# Nanobody substitutions at an interface with Streptomyces DnaK

The target is the molecular chaperone DnaK from Streptomyces, possibly a single domain of it: MTPDTSPSRPAAGRLTAHEAGQHLEHERNARLTQLRVIEEAGQDGTDELLAAQKASTQRVLKEIEAAFARLADGSYGTCQDCRKPIPAERLEILPYARHCVPCQRQTT

The starting nanobody, numbered sequentially along its chain, is: EVQLVESGGGLVQPGRSLTLSCAASGFAVSGRSSGWYRQAPGKQRELVAAIFEKYITYADSVKGRFTISRDNAKNSIYLQMNSLRPEDTALYYCAAFTVAEEEIYWGQGTQVTVSS

Modelled complex:
Amino acid sequence: MTPDTSPSRPAAGRLTAHEAGQHLEHERNARLTQLRVIEEAGQDGTDELLAAQKASTQRVLKEIEAAFARLADGSYGTCQDCRKPIPAERLEILPYARHCVPCQRQTT
Amino acid sequence: EVQLVESGGGLVQPGRSLTLSCAASGFAVSGRSSGWYRQAPGKQRELVAAIFEKYITYADSVKGRFTISRDNAKNSIYLQMNSLRPEDTALYYCAAFTVAEEEIYWGQGTQVTVSS
């Protein structure tokens, strides 16, 4: 007998999980390319701007990997704070978003 | 019409292996998130492993020991459990989202007991 833990259906969003996976892959590839360029440009290792860009790129890659995990477990597209759907237009721009805009504003 | 049927549970000694199977009917597992959850007595149900297309996630406690896989031709999901420990003892549930991720369906559960 199955437990009654059905999640609410997202009210908005036509972005399929398959399409989200494709967007995340494209974003990851772009960021890996950026990381490679940064590493090649800074082989002497002395540029603080390049170091900051590398750290920022690595942070985004970490967020992308977390979003892939959410695809796998079926929670992709749900705000992690309020549990409401993240609007599809936000996910199209920022496919690794964890929160809807109101909840994201509270975490900054 | 939508069914998930687990099998493969049992009593095993620590360090041994089991393979759990979950046969789906009434929907195709391809293109959907599905996976395994477990619930030990007195504890909350927890995710063990999940798969969507090529994307896989594992609970930290089972990484390196458990492997989830999917066979689209047999419309089935599997959990290979190696190096079993007493703390893996639980009722294991297969779960899947339906089309457009509208509902989660659960199997009845299969008991895994790891005891010397």

All structures and effects on binding described here are computed, not measured.

## Thr57→Ala + Ile104→Arg

In the nanobody, Thr57 of CDR2 rests against the target's Ala69 and Ala72, while Ile104 of CDR3 only grazes the target's Thr5. Replacing both gives a design that ranks lower than the start, which remains the current lead. No reliable binding pose emerges. Shortening residue 57 may remove useful packing, but the two effects cannot be separated here.

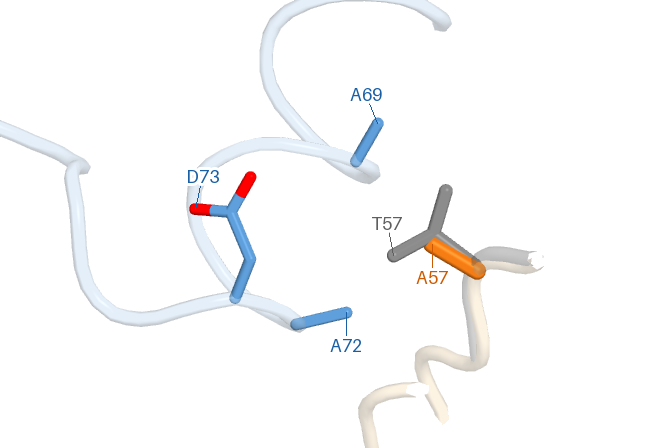
Thr57→Ala overlaid on the earlier pose, with the old side chain gray, the new one orange, and target residues Ala69, Ala72 and Asp73 blue. In every panel, a dashed line is a polar contact in that particular model; the text counts only contacts that most of the models share.

## Tyr55→Ser

Tyr55 in CDR2 lies against the target's helical residues Gly21, Glu25, Phe68 and Leu71, and hydrogen-bonds to Glu25. With serine, the nanobody is less likely to bind, by the model, and cannot be placed with confidence. Serine keeps a hydroxyl but probably lacks the reach and surface to bridge these residues.

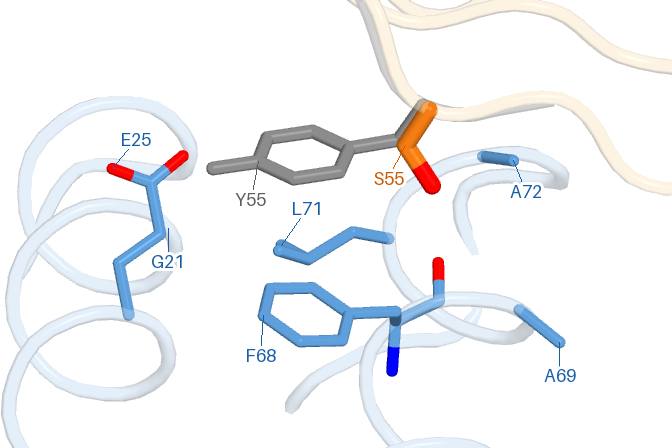
Tyr55→Ser overlaid on the earlier pose, near target Gly21, Glu25, Phe68 and Leu71.

## Ser33→Gly

Ser33 in CDR1 hydrogen-bonds to the target backbone at Ala72 and Gly74. The glycine design underperforms the current lead in silico, and its position on the target is uncertain. Losing the hydroxyl plausibly removes a polar anchor, and glycine may also loosen the loop.

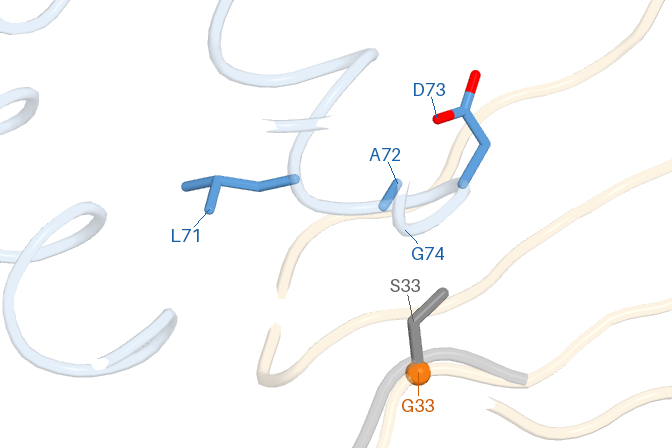
Ser33→Gly overlaid on the earlier pose, beside target Ala72, Asp73 and Gly74.

## Phe52→Tyr

The ring of Phe52, in CDR2, contacts the target's Ala17, Leu71 and Ala72. Adding a hydroxyl makes the design rank lower, with no dependable pose. These nonpolar neighbours may offer the hydroxyl neither room nor a hydrogen-bonding partner.

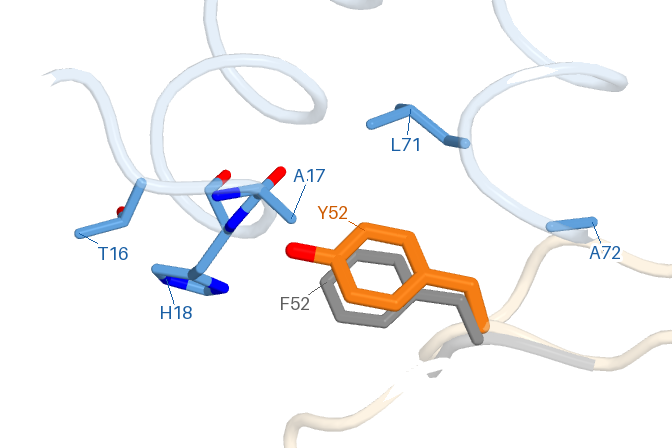
Phe52→Tyr overlaid on the earlier pose, among target Ala17, Leu71 and Ala72.

## Phe97→Lys

Phe97 in CDR3 sits against the target's Gly74. The lysine design outperforms the start in silico by a wide margin and becomes the current lead. The nanobody shifts on the target, and Lys97 holds no consistent contact, so direct interactions do not explain the gain.

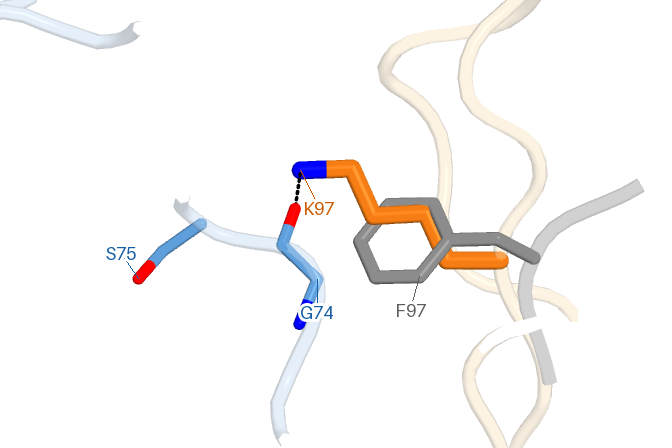
Phe97→Lys near target Gly74 and Ser75, with the old binder overlaid on the new pose.

## Tyr55→Arg

In the shifted pose, the nanobody's Tyr55 has no stable partner on the target. Arginine here ranks far lower than the current lead and yields no convincing complex. The lead's contacts do not account for this, although the serine result also suggests that the aromatic ring matters.

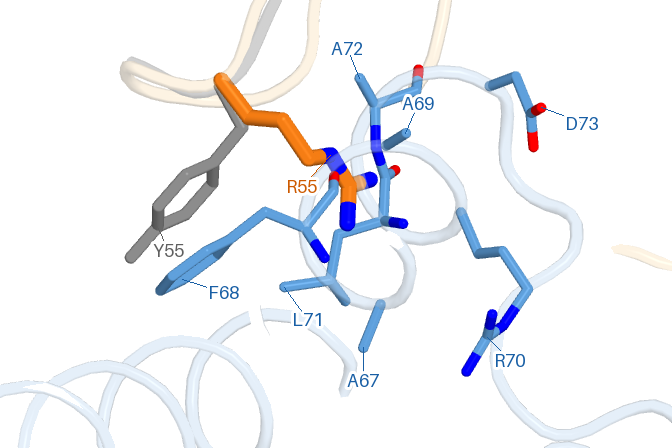
Tyr55→Arg overlaid on the earlier pose, near target Phe68, Leu71 and Ala72.

## Ala100→Glu

Ala100 in CDR3 makes no lasting contact with the target. With glutamate, binding is far less likely, by the model, and the pose is unresolved. One possibility is that a carboxylate, which is costly to strip of water, suits the nearby surface poorly.

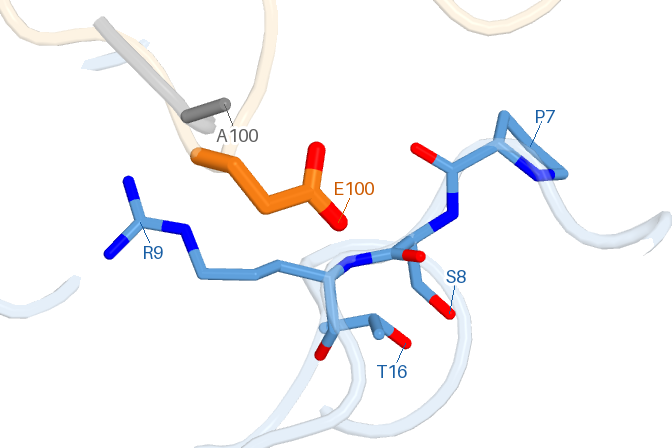
Ala100→Glu overlaid on the earlier pose, near target Pro7, Ser8, Arg9 and Thr16.

## Glu101→Trp

Glu101, next along CDR3, also lacks a regular target partner. The tryptophan design ranks about level with the current lead and is not kept. The pose moves, but the indole finds no stable contact, suggesting that bulk at this position adds little.

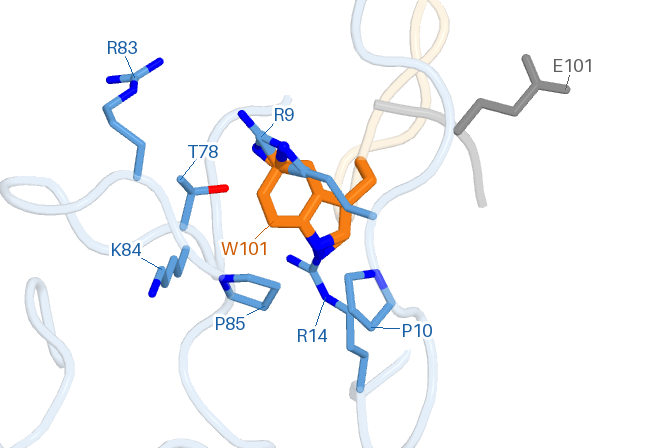
Glu101→Trp near target Arg9, Pro10, Arg14 and Pro85, with the old binder overlaid on the new pose.

## Ala100→Phe

This substitution places an aromatic ring on the nanobody's Ala100, whose methyl group does not consistently touch the target. The design ranks far higher and becomes the current lead, retaining Lys97. The pose shifts again, and Phe100 settles against the target's loop residues Leu15, Thr16, Tyr76 and Gly77. The nanobody's Val99 now meets target Gly74 and Tyr76, and its Tyr55 hydrogen-bonds to the backbone of target Gly21. The ring probably covers a largely nonpolar patch that alanine is too small to fill and glutamate too polar to match.

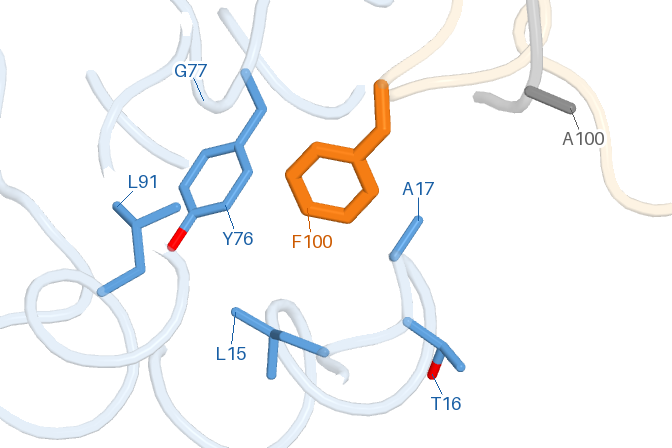
Ala100→Phe among target Leu15, Thr16, Tyr76 and Gly77, with the old binder overlaid on the new pose.

## Gly31→Glu + Ile104→Arg

Neither Gly31 in CDR1 nor Ile104 in CDR3 steadily engages the target. The double substitution outperforms the current lead in silico, and both changes are carried forward. Glu31 finds no partner, but Arg104 hydrogen-bonds to the backbone of target Asp73, and the nanobody's Ser33 gains packing and a backbone hydrogen bond there too. Arginine is the likelier contributor, since its long side chain can reach carbonyls exposed at the end of a helix. Its presence here also points to Thr57→Ala as the liability in the first design, though the background differs.

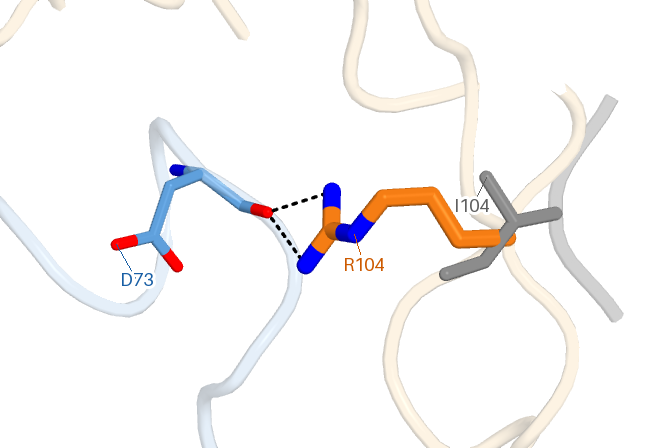
Ile104→Arg beside target Asp73.

## Arg104→Asn

The nanobody's Arg104, bonded to the backbone of target Asp73, is now changed alone. Asparagine ranks lower, so arginine stays. Asn104 loses the contact, and the nanobody's Ser33 loses its own hold on Asp73. Like isoleucine, asparagine is shorter and uncharged, which supports a role for arginine's reach and perhaps its charge.

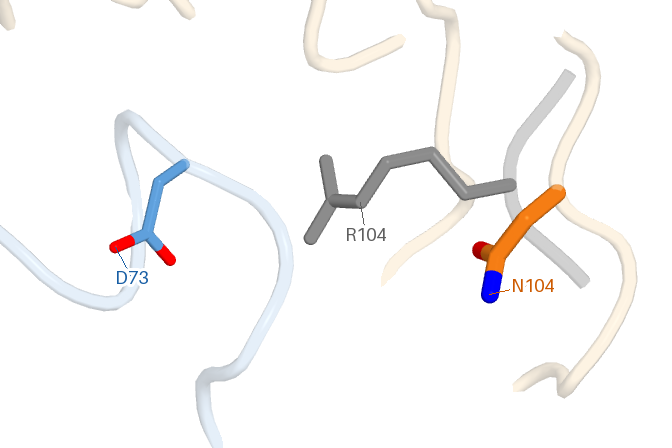
Arg104→Asn beside target Asp73.

## Ser33→Asn + Glu102→Asp

The nanobody's Ser33 hydrogen-bonds to the target backbone at Ala72, Asp73 and Gly74, whereas Glu102 in CDR3 has no consistent contact. This design underperforms heavily in silico. Asn33 lies against target Asp73 and Gly74 but bonds instead to the Leu71 backbone, and the nanobody's Phe100 loses target Gly77. Asp102 stays unengaged. The larger amide probably disturbs a close fit, although its effect is not isolated.

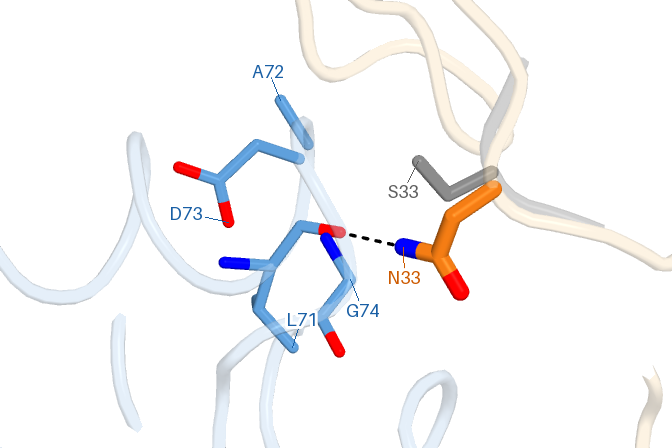
Ser33→Asn beside target Leu71, Ala72, Asp73 and Gly74.

## Tyr55→Ile

In the current lead, Tyr55 touches target Gly21, Glu25, Phe68, Leu71 and Ala72, hydrogen-bonding to Glu25 and the Gly21 backbone. Isoleucine makes the nanobody far less likely to bind, by the model, and leaves no trustworthy pose. Together with serine and arginine, it suggests that a hydroxyl, length or hydrophobicity alone cannot replace a flat ring with a polar tip.

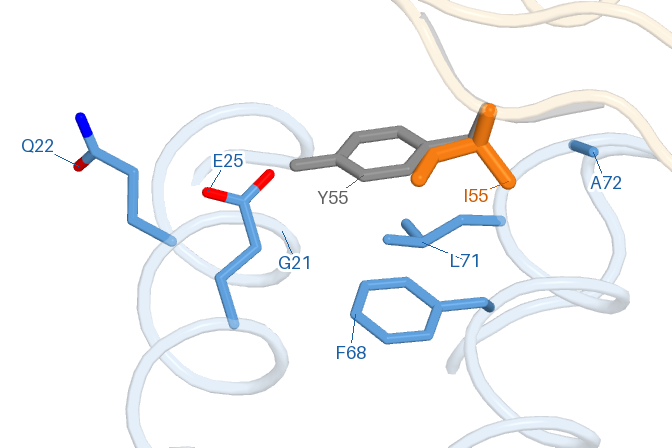
Tyr55→Ile overlaid on the earlier pose, near target Gly21, Glu25, Phe68 and Leu71.

## Ser33→Met + Lys97→Asn

The nanobody's Ser33 bonds to the target backbone from Ala72 to Gly74, and its Lys97 now rests on Gly74 and bonds to that backbone too. Changing both ranks far lower, with no well-defined complex. Methionine may crowd the site and asparagine may fall short of it, but either could be responsible.

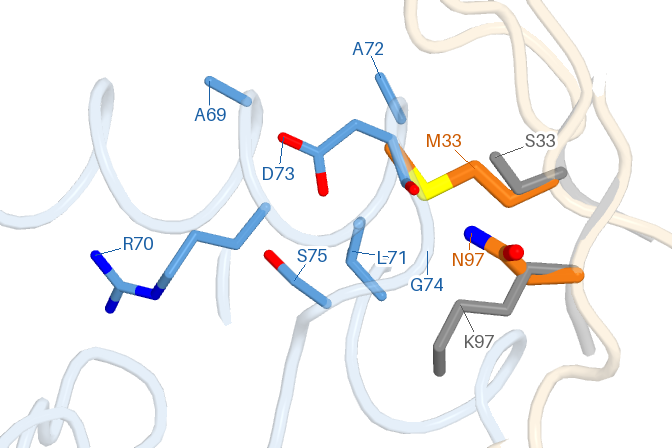
Ser33→Met + Lys97→Asn overlaid on the earlier pose, near target Ala72, Asp73 and Gly74.

## Ile51→Met

Ile51 in CDR2 only brushes the target's Ala72. Methionine performs about equally in silico and is not adopted. Met51 forms a backbone-to-backbone hydrogen bond with Ala72, an interaction that needs no particular side chain and brings no evident advantage.

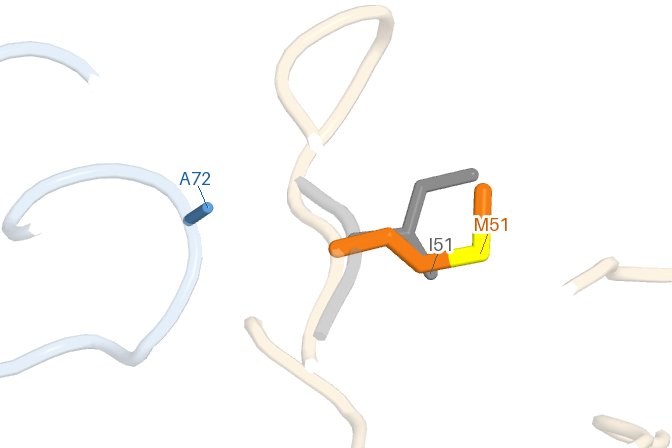
Ile51→Met beside target Ala72.

## Ile51→Glu + Val99→Lys

The nanobody's Ile51 lightly touches target Ala72, while Val99 in CDR3 nestles against target Ala17, Gly74 and Tyr76. With both charged, the design ranks far below the current lead. Glu51 keeps its glancing contact, but Lys99 holds none. Packing is also lost between nanobody Ser33, Phe52 and Phe100 and target Asp73, Leu71 and Leu15, respectively. Removing valine from a nonpolar site seems the likelier cause, though neither substitution is tested alone.

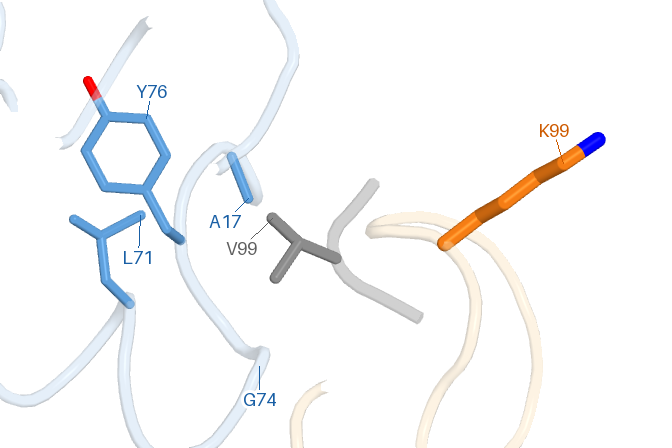
Val99→Lys among target Ala17, Leu71, Gly74 and Tyr76.

## Ser34→Met

Ser34 in CDR1 has no persistent target contact. The methionine design is about as likely to bind, by the model, and the current lead stands. Met34 just reaches target Ala72 and the nanobody's Phe100 adds contact with target Ala17, changes apparently too marginal to matter.

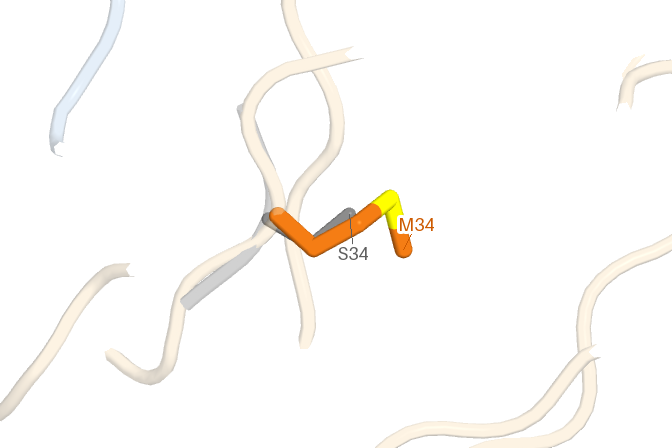
Ser34→Met, with no target residue close enough to be drawn.

## Lys54→Arg + Thr98→Gln

Lys54 in CDR2 forms a salt bridge with target Glu25, and Thr98 in CDR3 skims target Gly74. The ranking is essentially unchanged, and neither substitution is kept. Arg54 preserves the salt bridge, while Gln98 gives up only a faint contact, which probably explains the tolerance.

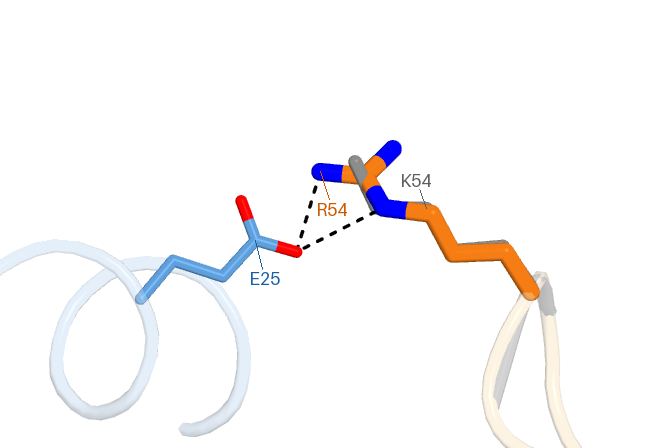
Lys54→Arg beside target Glu25.

## What the predictions favor

The best design carries Gly31→Glu + Phe97→Lys + Ala100→Phe + Ile104→Arg. It ranks far higher than the start and has a confidently predicted interface.

Its sequence is: EVQLVESGGGLVQPGRSLTLSCAASGFAVSERSSGWYRQAPGKQRELVAAIFEKYITYADSVKGRFTISRDNAKNSIYLQMNSLRPEDTALYYCAAKTVFEEERYWGQGTQVTVSS

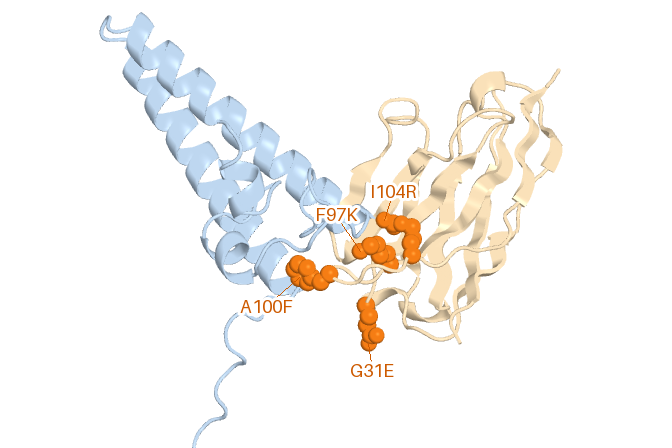
The whole final complex, with the target pale blue, the nanobody pale orange and side chains that differ from the start as orange spheres.

Against the target's helices, the predictions favor an aromatic CDR2: Phe52 on target Ala17, Leu71 and Ala72, and Tyr55 bridging target Gly21 and Glu25 to Phe68 and Leu71. Around them, nanobody Glu53 hydrogen-bonds to target His18, nanobody Thr57 covers target Ala69 and Ala72, and either lysine or arginine at position 54 pairs with target Glu25. Against the target's loops, they favor nonpolar CDR3 side chains, with Val99 and Phe100 sharing target Tyr76 and Phe100 extending to target Leu15 and Leu91.

The target backbone from Ala72 to Gly74 appears best served by hydrogen-bond donors of suitable length: a small serine at nanobody position 33 and the long, basic Lys97 and Arg104. The nanobody's Leu47 and Ala50 add packing against target Asp73.

The predictions disfavor replacing the nanobody's Tyr55, adding a hydroxyl to Phe52, removing the Ser33 side chain, shortening Arg104 or placing glutamate at position 100. Paired substitutions suggest, less firmly, avoiding a larger residue at 33, alanine at 57 and lysine at 99. Extra bulk at positions 34 and 101 brings no predicted benefit.